User: What surface of the target, an NAD(P)-binding domain-containing protein from Streptococcus, is this nanobody modelled against?

Target: MKIKRLIFISSVGSLNEVTQPFSRIALAAFKKLNPGYIEMHQRLVKVIESSDFDYTIIRPGSLINADKIAYSITHRDEPFKGLFVSRKSVADFVVNIIKSPNSYIQENIGLAE

Starting nanobody: EVQLVESGGGLVQAGGSLRLSCAASGFTFPIKRTYWYRQAPGKEREWVAAITSRGITNYADSVKGRFTISRDNSKNTVYLQMNSLKPEDTAVYYCNVTTVSFDGSVTSYWGQGTQVTVSS

Folding the sequences together gives this model.
Amino acid sequence: MKIKRLIFISSVGSLNEVTQPFSRIALAAFKKLNPGYIEMHQRLVKVIESSDFDYTIIRPGSLINADKIAYSITHRDEPFKGLFVSRKSVADFVVNIIKSPNSYIQENIGLAE
Amino acid sequence: EVQLVESGGGLVQAGGSLRLSCAASGFTFPIKRTYWYRQAPGKEREWVAAITSRGITNYADSVKGRFTISRDNSKNTVYLQMNSLKPEDTAVYYCNVTTVSFDGSVTSYWGQGTQVTVSS
Repeated sequence: MKIKRLIFISSVGSLNEVTQPFSRIALAAFKKLNPGYIEMHQRLVKVIESSDFDYTIIRPGSLINADKIAYSITHRDEPFKGLFVSRKSVADFVVNIIKSPNSYIQENIGLAE
Repeated sequence: EVQLVESGGGLVQAGGSLRLSCAASGFTFPIKRTYWYRQAPGKEREWVAAITSRGITNYADSVKGRFTISRDNSKNTVYLQMNSLKPEDTAVYYCNVTTVSFDGSVTSYWGQGTQVTVSS
């Protein structure tokens, strides 16, 4: 099977990109409550990024249920910015990629406000 | 030894053009992605443009339509053509290269940077 376009929703922390002290404490608590979750994403991200697929990896912050669509973008080799992101914001970003399929090709994008 | 060398920076008047180069040498694994970043005094480093190994390009909104990223594989060099330059484009410009080893390890490398100064 050939996959031409791949959009993968990963997680904040999968690139060791969380550097702010409060955010690092929150991430550590998350890992304790969800053992193996970040590690699984780290392995999947490695597989995807080693491929030649037209992928976009999205690393959302802590997901919330809110009507607001608002977020900042960080790229692969930048410290992650923000803490929370609404599920609607992640969905909006995905829809925008579908509408413009050449956007964010082979990019790994942090998404939060 | 892995080296990334940026060149082509300088002083230019607003509305002018510059072409930056990022020459890569010493890599044992294929380059997957090349990014240009910039950092203005007192500001965080920001992403500017990307080109993939397949030639797909993307740009920050602030430079879209004015900057063009391109690659010459025969010279192992990535270029950033900067047109219609504004004083706000004044920054040190860095190239950043991503490789993938046979075991799937992803590694990024940074160049030393080249200064671009746009006078009004």

Reply: The patch spans part of a helix (Lys46, Glu49, Ser50), strand residues Tyr55 and Glu107, and loops bearing Ser51, Asp52, Asp54, Arg76, Asp77, Asn102, Ile105 and Gln106. All structures, and all verdicts on whether a substitution strengthens, weakens or preserves binding, come from computation rather than measurement. Numbering is sequential along each chain, not by an antibody scheme. Each design is compared with the incumbent, the best so far. Initially that is the starting nanobody, which has no reliable placement on the target.

User: What do R33K, T57I and N58S do?

Reply: They are expected to make little difference, so the incumbent stays. In CDR1, Lys33 hydrogen-bonds to the backbone of target Gln106 and forms a salt bridge with target Glu107. In CDR2, Ser58 also bonds to that glutamate, while Ile57 makes no lasting contact. These contacts do not explain the unchanged standing.

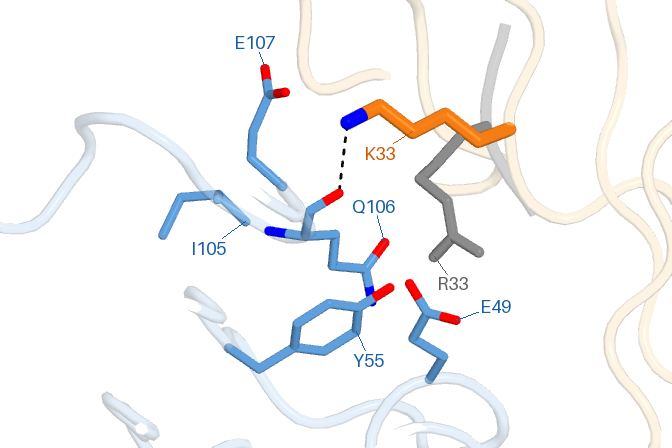
R33K near target Ile105, Gln106 and Glu107, with the old side chain gray, the new one orange and target residues blue. In every panel, a dashed line is a polar contact in that particular model; the discussion ignores those that don't recur across predictions.

User: And R33V with I56S?

Reply: The pair is expected to hurt. Valine removes a CDR1 charge and serine a hydrophobic CDR2 side chain, but neither design docks convincingly, so contacts offer no explanation.

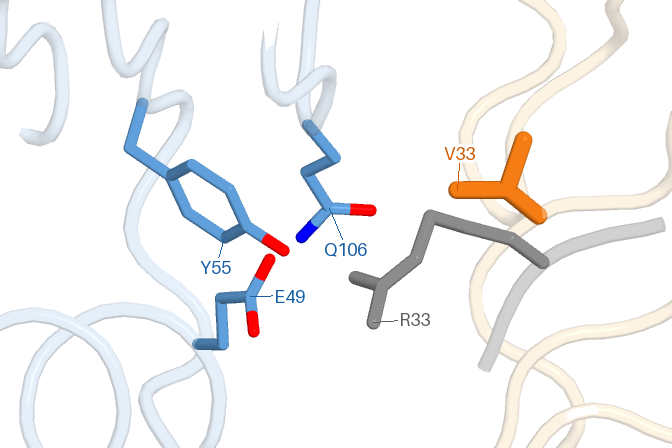
R33V near target Glu49, Tyr55 and Gln106.

User: What about R33K, D103E and V106A?

Reply: These are expected to hurt. The CDR3 substitutions lengthen an acid and trim a hydrophobic side chain, and placement remains uncertain. Lys33 evidently does not guarantee a defined interface.

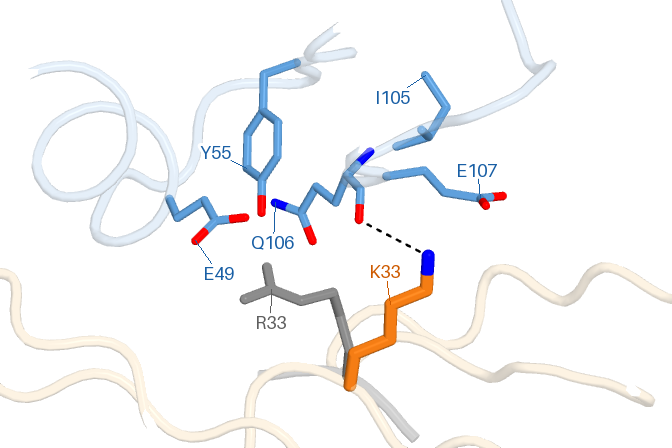
R33K near target Ile105, Gln106 and Glu107.

User: How about R33K, S53K and T98K?

Reply: This set is expected to help and becomes the incumbent. A defined interface appears, with binder Lys33 bonding to the backbone of target Ile105 and pairing with Glu107. In CDR2, Lys53 forms a salt bridge with target Asp52. In CDR3, Lys98 lies against target Arg76 and pairs with Asp77. Matching positive charges to scattered acids plausibly anchors the nanobody, though no single lysine can take the credit.

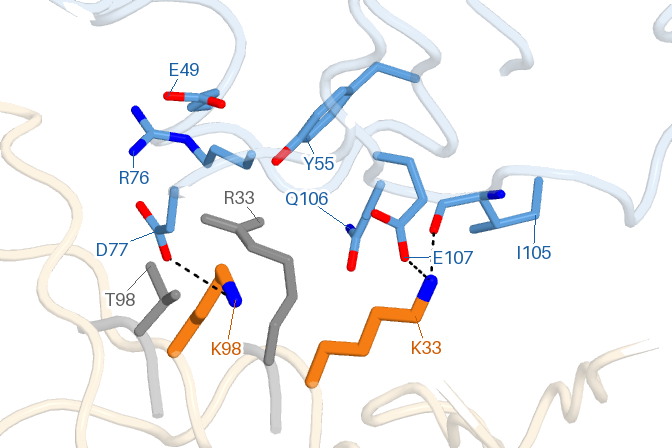
R33K and T98K near target Arg76, Asp77, Ile105 and Glu107.

User: What follows from K32L, Y35R and S108R?

Reply: They are expected to hurt badly. In the incumbent, Lys32 bonds to the backbone of target Glu49 and Ser51 and rests against Gln106. Binder Tyr35 packs against and bonds to target Glu107, and binder Ser108 bonds to target Asp77. The variant has no dependable placement, and the blame cannot be divided.

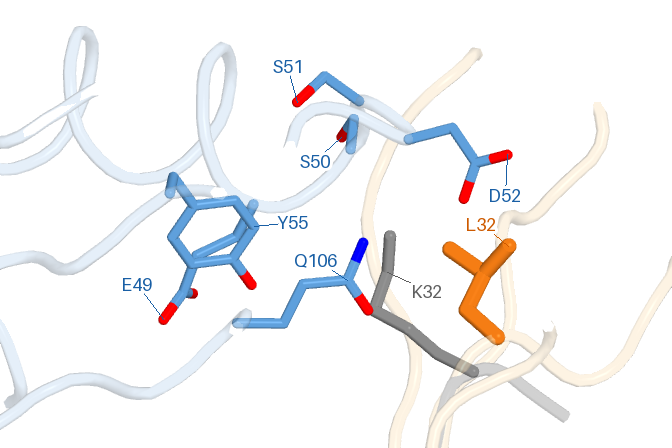
K32L near target Glu49, Ser51 and Gln106.

User: And K33Q, R54I and S105Q?

Reply: These are expected to hurt greatly, and the docking becomes uncertain. Binder Lys33 and Arg54 give up the charges that pair with target Glu107 and Asp54, and Arg54 also had packing against target Ile3. Binder Ser105 only grazes target Lys46 in the incumbent, so the lost salt bridges are the likelier cause.

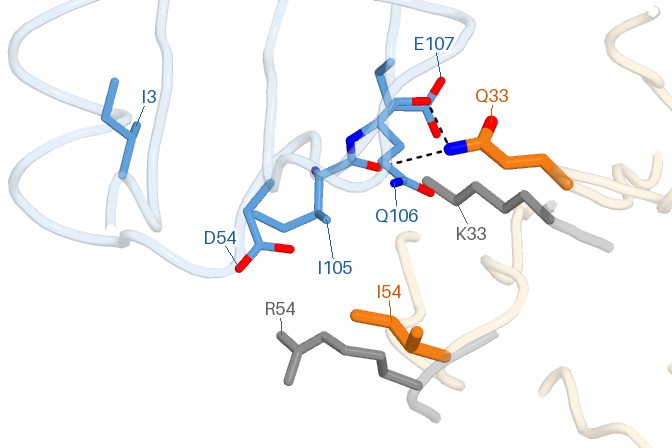
K33Q and R54I near target Ile3, Asp54 and Glu107.

User: What about K32S, Y35W and R54Y?

Reply: The trio is expected to hurt severely, leaving no trustworthy arrangement. Serine is probably too short for Lys32's bonds to the target backbone, tryptophan lacks Tyr35's hydroxyl for target Glu107, and tyrosine cannot replace Arg54's salt bridge to target Asp54. Any of these could contribute.

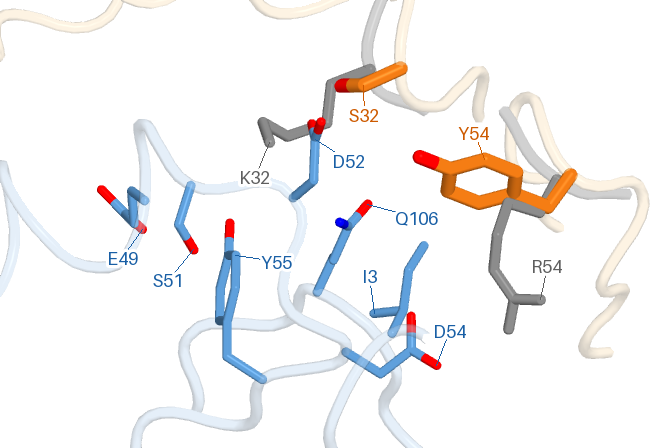
K32S and R54Y, laid onto the earlier design's pose, near target Glu49, Ser51 and Asp54.

User: What does K32Y do alone?

Reply: It is expected to hurt badly, and the defined interface disappears. Lysine's flexible chain delivers an amino group to the backbone of target Glu49 and Ser51. Tyrosine, like leucine and serine, lacks that combination of reach and charge, which may be what this CDR1 position needs.

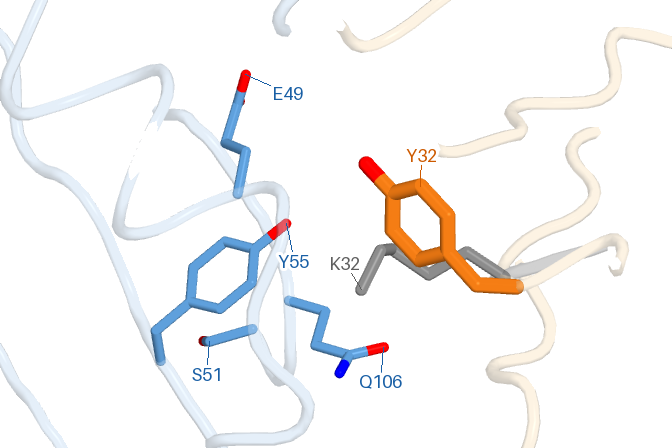
K32Y near target Glu49, Ser51 and Gln106.

User: And T52Y?

Reply: This is expected to hurt greatly. Binder Thr52, in CDR2, nestles against target Ile105, whereas the tyrosine variant finds no reliable position. A large ring probably crowds a space suited to a compact side chain.

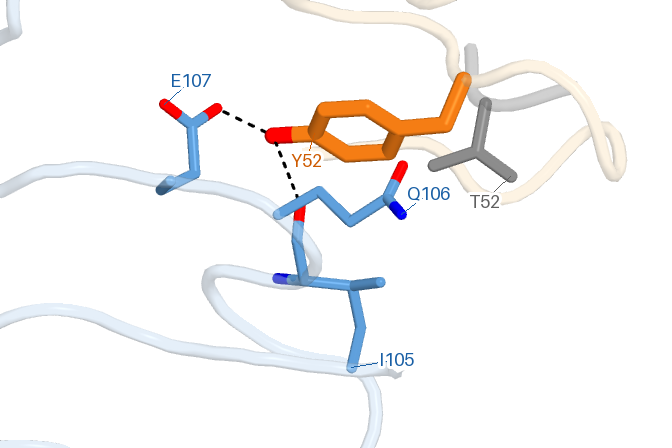
T52Y near target Ile105, Gln106 and Glu107.

User: What about Y35R by itself?

Reply: It is expected to hurt severely, and the placement is lost. Arginine might seem a natural partner for target Glu107, but Tyr35 supplies both ring packing and a hydrogen bond there. With the tryptophan design in mind, tyrosine's particular shape and hydroxyl seem to matter.

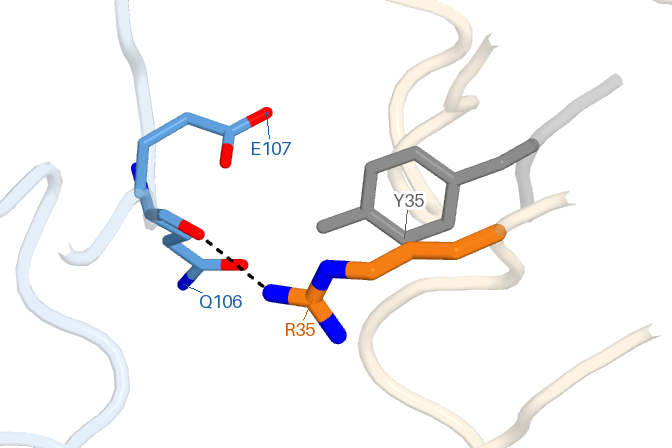
Y35R near target Gln106 and Glu107.

User: How do T57I, F102D and S105D fare?

Reply: They are expected to help, and all carry forward. In CDR3, Asp105 turns serine's glancing contact with target Lys46 into a salt bridge. Binder positions 57 and 102 make no persistent contact before or after, and Lys32 loses its bond to the backbone of target Glu49. The new charge pair is a plausible cause, but it is not isolated.

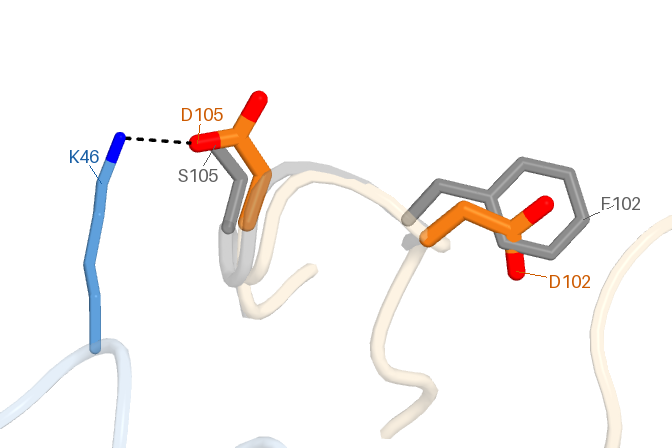
S105D and F102D, with target Lys46.

User: What does S108R do alone?

Reply: It is expected to help and joins the incumbent. This CDR3 position exchanges a hydrogen bond to target Asp77 for a salt bridge. Elsewhere, binder Lys53 packs against target Asp52 and re-forms their salt bridge, while Lys32 moves its backbone bond from target Ser51 to Ser50. The earlier design containing S108R probably suffered from its other substitutions.

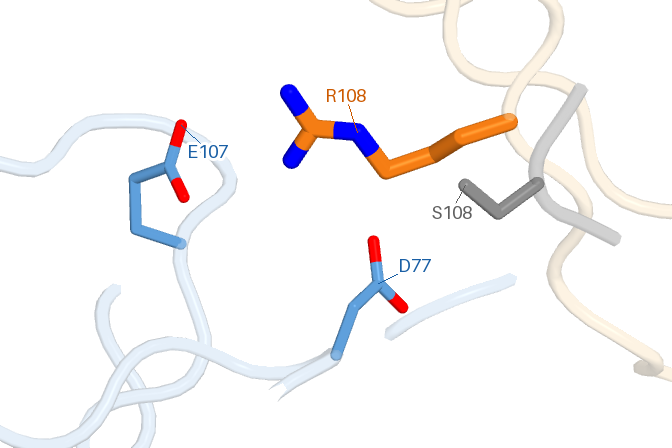
S108R near target Asp77 and Glu107.

User: And D103S?

Reply: It is expected to be neutral and is not kept. Either side chain at this CDR3 position only brushes target Lys46, so the charge apparently contributes little.

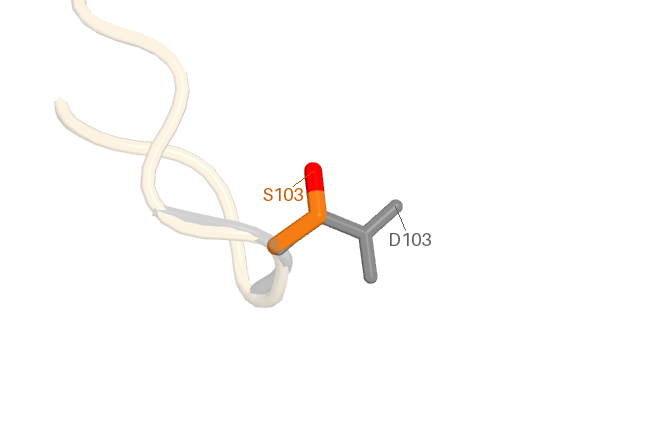
D103S, with no target residue close enough to be drawn.

User: What about K53S, N58S and G104I?

Reply: Together they are expected to hurt badly. Binder Ser53 loses lysine's packing and salt bridge with target Asp52, and Ser58 gives up asparagine's packing and backbone bond at target Asn102. Ile104 presses against target Lys46 and Ser50, which glycine hardly reaches. Meanwhile, binder Arg54, Lys98 and Val100 lose contacts with target Asp52, Gln106 and Glu49, respectively. The added bulk may displace its neighbours, though the lost charge is also a suspect.

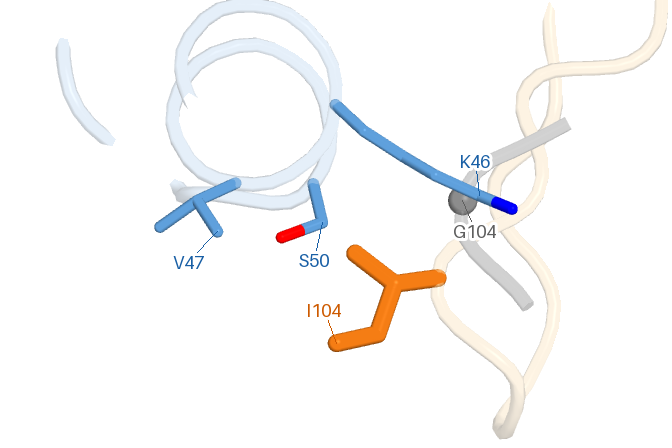
G104I near target Lys46, Val47 and Ser50.

User: And I56E?

Reply: It is expected to hurt greatly. Binder Ile56 lies against target Asn102 and Ile105, and with glutamate no convincing complex forms. Putting a charge into this hydrophobic contact, near target Asp54, is probably costly.

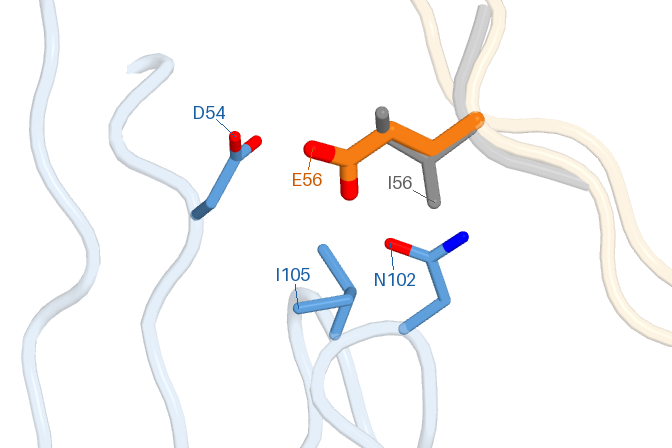
I56E, laid onto the earlier design's pose, near target Asp54, Asn102 and Ile105.

User: What do R54K and R108S do?

Reply: They are expected to hurt. Binder Lys54 keeps the salt bridge to target Asp54 and bonds to the backbone of Asp52, but loses arginine's packing against both and Ile3. Ser108 scarcely reaches target Asp77. Binder Lys53 also loses its hold on target Asp52, and Lys32 switches back from target Ser50 to Ser51. Since R108S undoes a gain, the lysine's share is unclear.

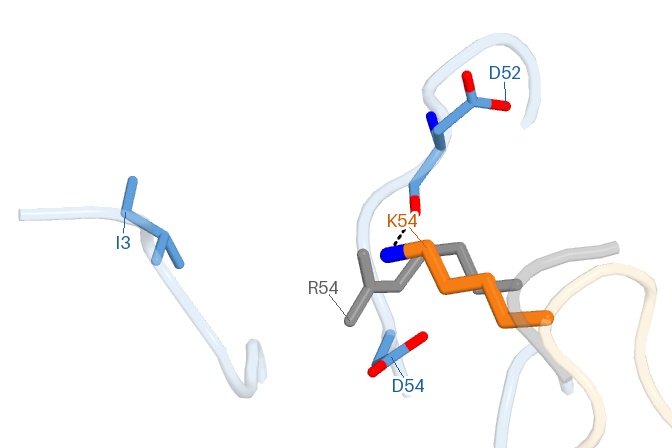
R54K near target Ile3, Asp52 and Asp54.

User: How about N58S with D103N?

Reply: The pair is expected to help, giving a new incumbent. Binder Ser58 gives up asparagine's bond and packing at target Asn102, but the backbone of neighbouring Ile57 now bonds to that residue. Binder Asn103, like aspartate, only skims target Lys46. CDR2 may settle more comfortably, although the contacts do not clearly explain the gain.

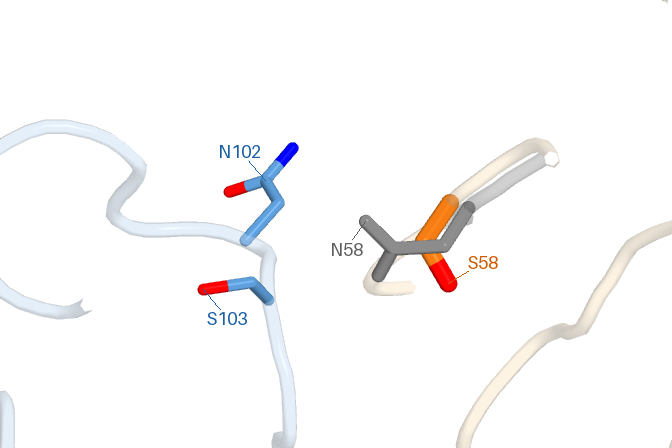
N58S near target Asn102 and Ser103.

User: And R54K, V100T and R108G?

Reply: These are expected to hurt severely. Binder Lys54 again keeps the salt bridge to target Asp54 and bonds to the backbone of Asp52, while losing packing. Polar Thr100 loses valine's fit against target Glu49 and Ser50, and Gly108 loses what had become a faint contact with target Asp77.

The nanobody shifts. Its Lys32, Lys33 and Tyr37 gain bonds to the target backbone, but Tyr35 lets go of target Glu107 and Thr52 of target Ile105. The new bonds apparently cannot replace the lost fit.

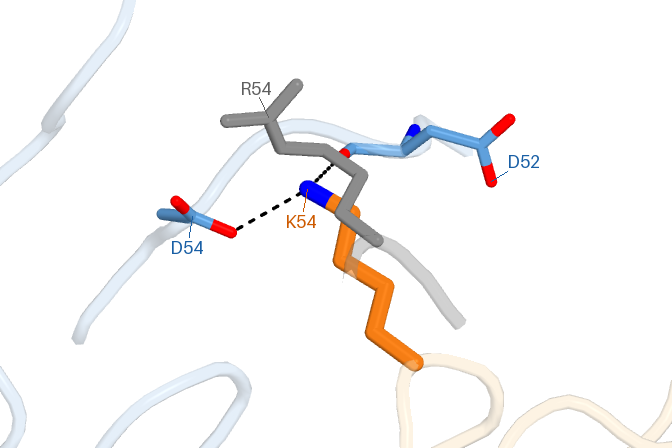
R54K near target Asp52 and Asp54.

User: Which design is best overall, and what does this target want?

Reply: The best carries R33K, S53K, T57I, N58S, T98K, F102D, D103N, S105D and S108R. It is predicted to bind far better than the start, with a confidently modelled interface.

Final nanobody: EVQLVESGGGLVQAGGSLRLSCAASGFTFPIKKTYWYRQAPGKEREWVAAITKRGIISYADSVKGRFTISRDNSKNTVYLQMNSLKPEDTAVYYCNVKTVSDNGDVTRYWGQGTQVTVSS

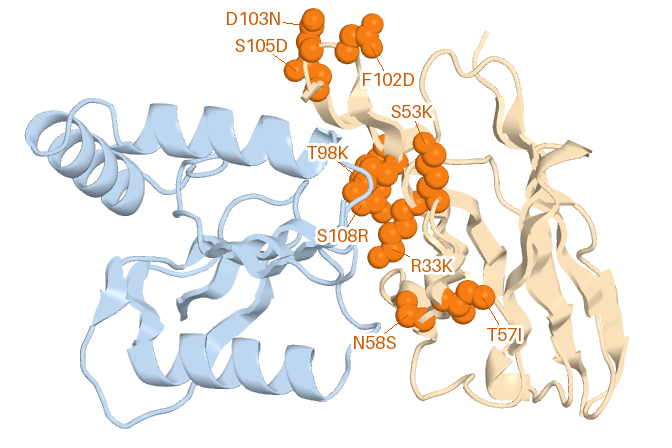
The whole final complex, with the target pale blue, the binder pale orange and side chains that differ from the start as orange spheres.

The predictions favor long, positive side chains facing the target's acids: binder Lys32 and Lys53 at Asp52, Arg54 at Asp54, and Lys33 at Glu107. Lys32 also bonds to the target backbone, and Lys98 ends up bonding to target Tyr55 and Gln106. Binder Arg108 is favored too, although its salt bridge to target Asp77 does not persist. Target Lys46 calls for the opposite charge, supplied by binder Asp105.

They also favor close fit: binder Tyr35 against target Glu107, compact Thr52 and hydrophobic Ile56 against target Ile105, and Val100 and Val106 against target Glu49. Binder position 103 appears tolerant. The clearest things to avoid in the binder are a large ring at 32 or 52, arginine at 35 and an acid at 56. Removing the positive charges at 33, 53 or 54, enlarging Gly104 or making Val100 polar also looks risky, though that evidence comes only from combined substitutions.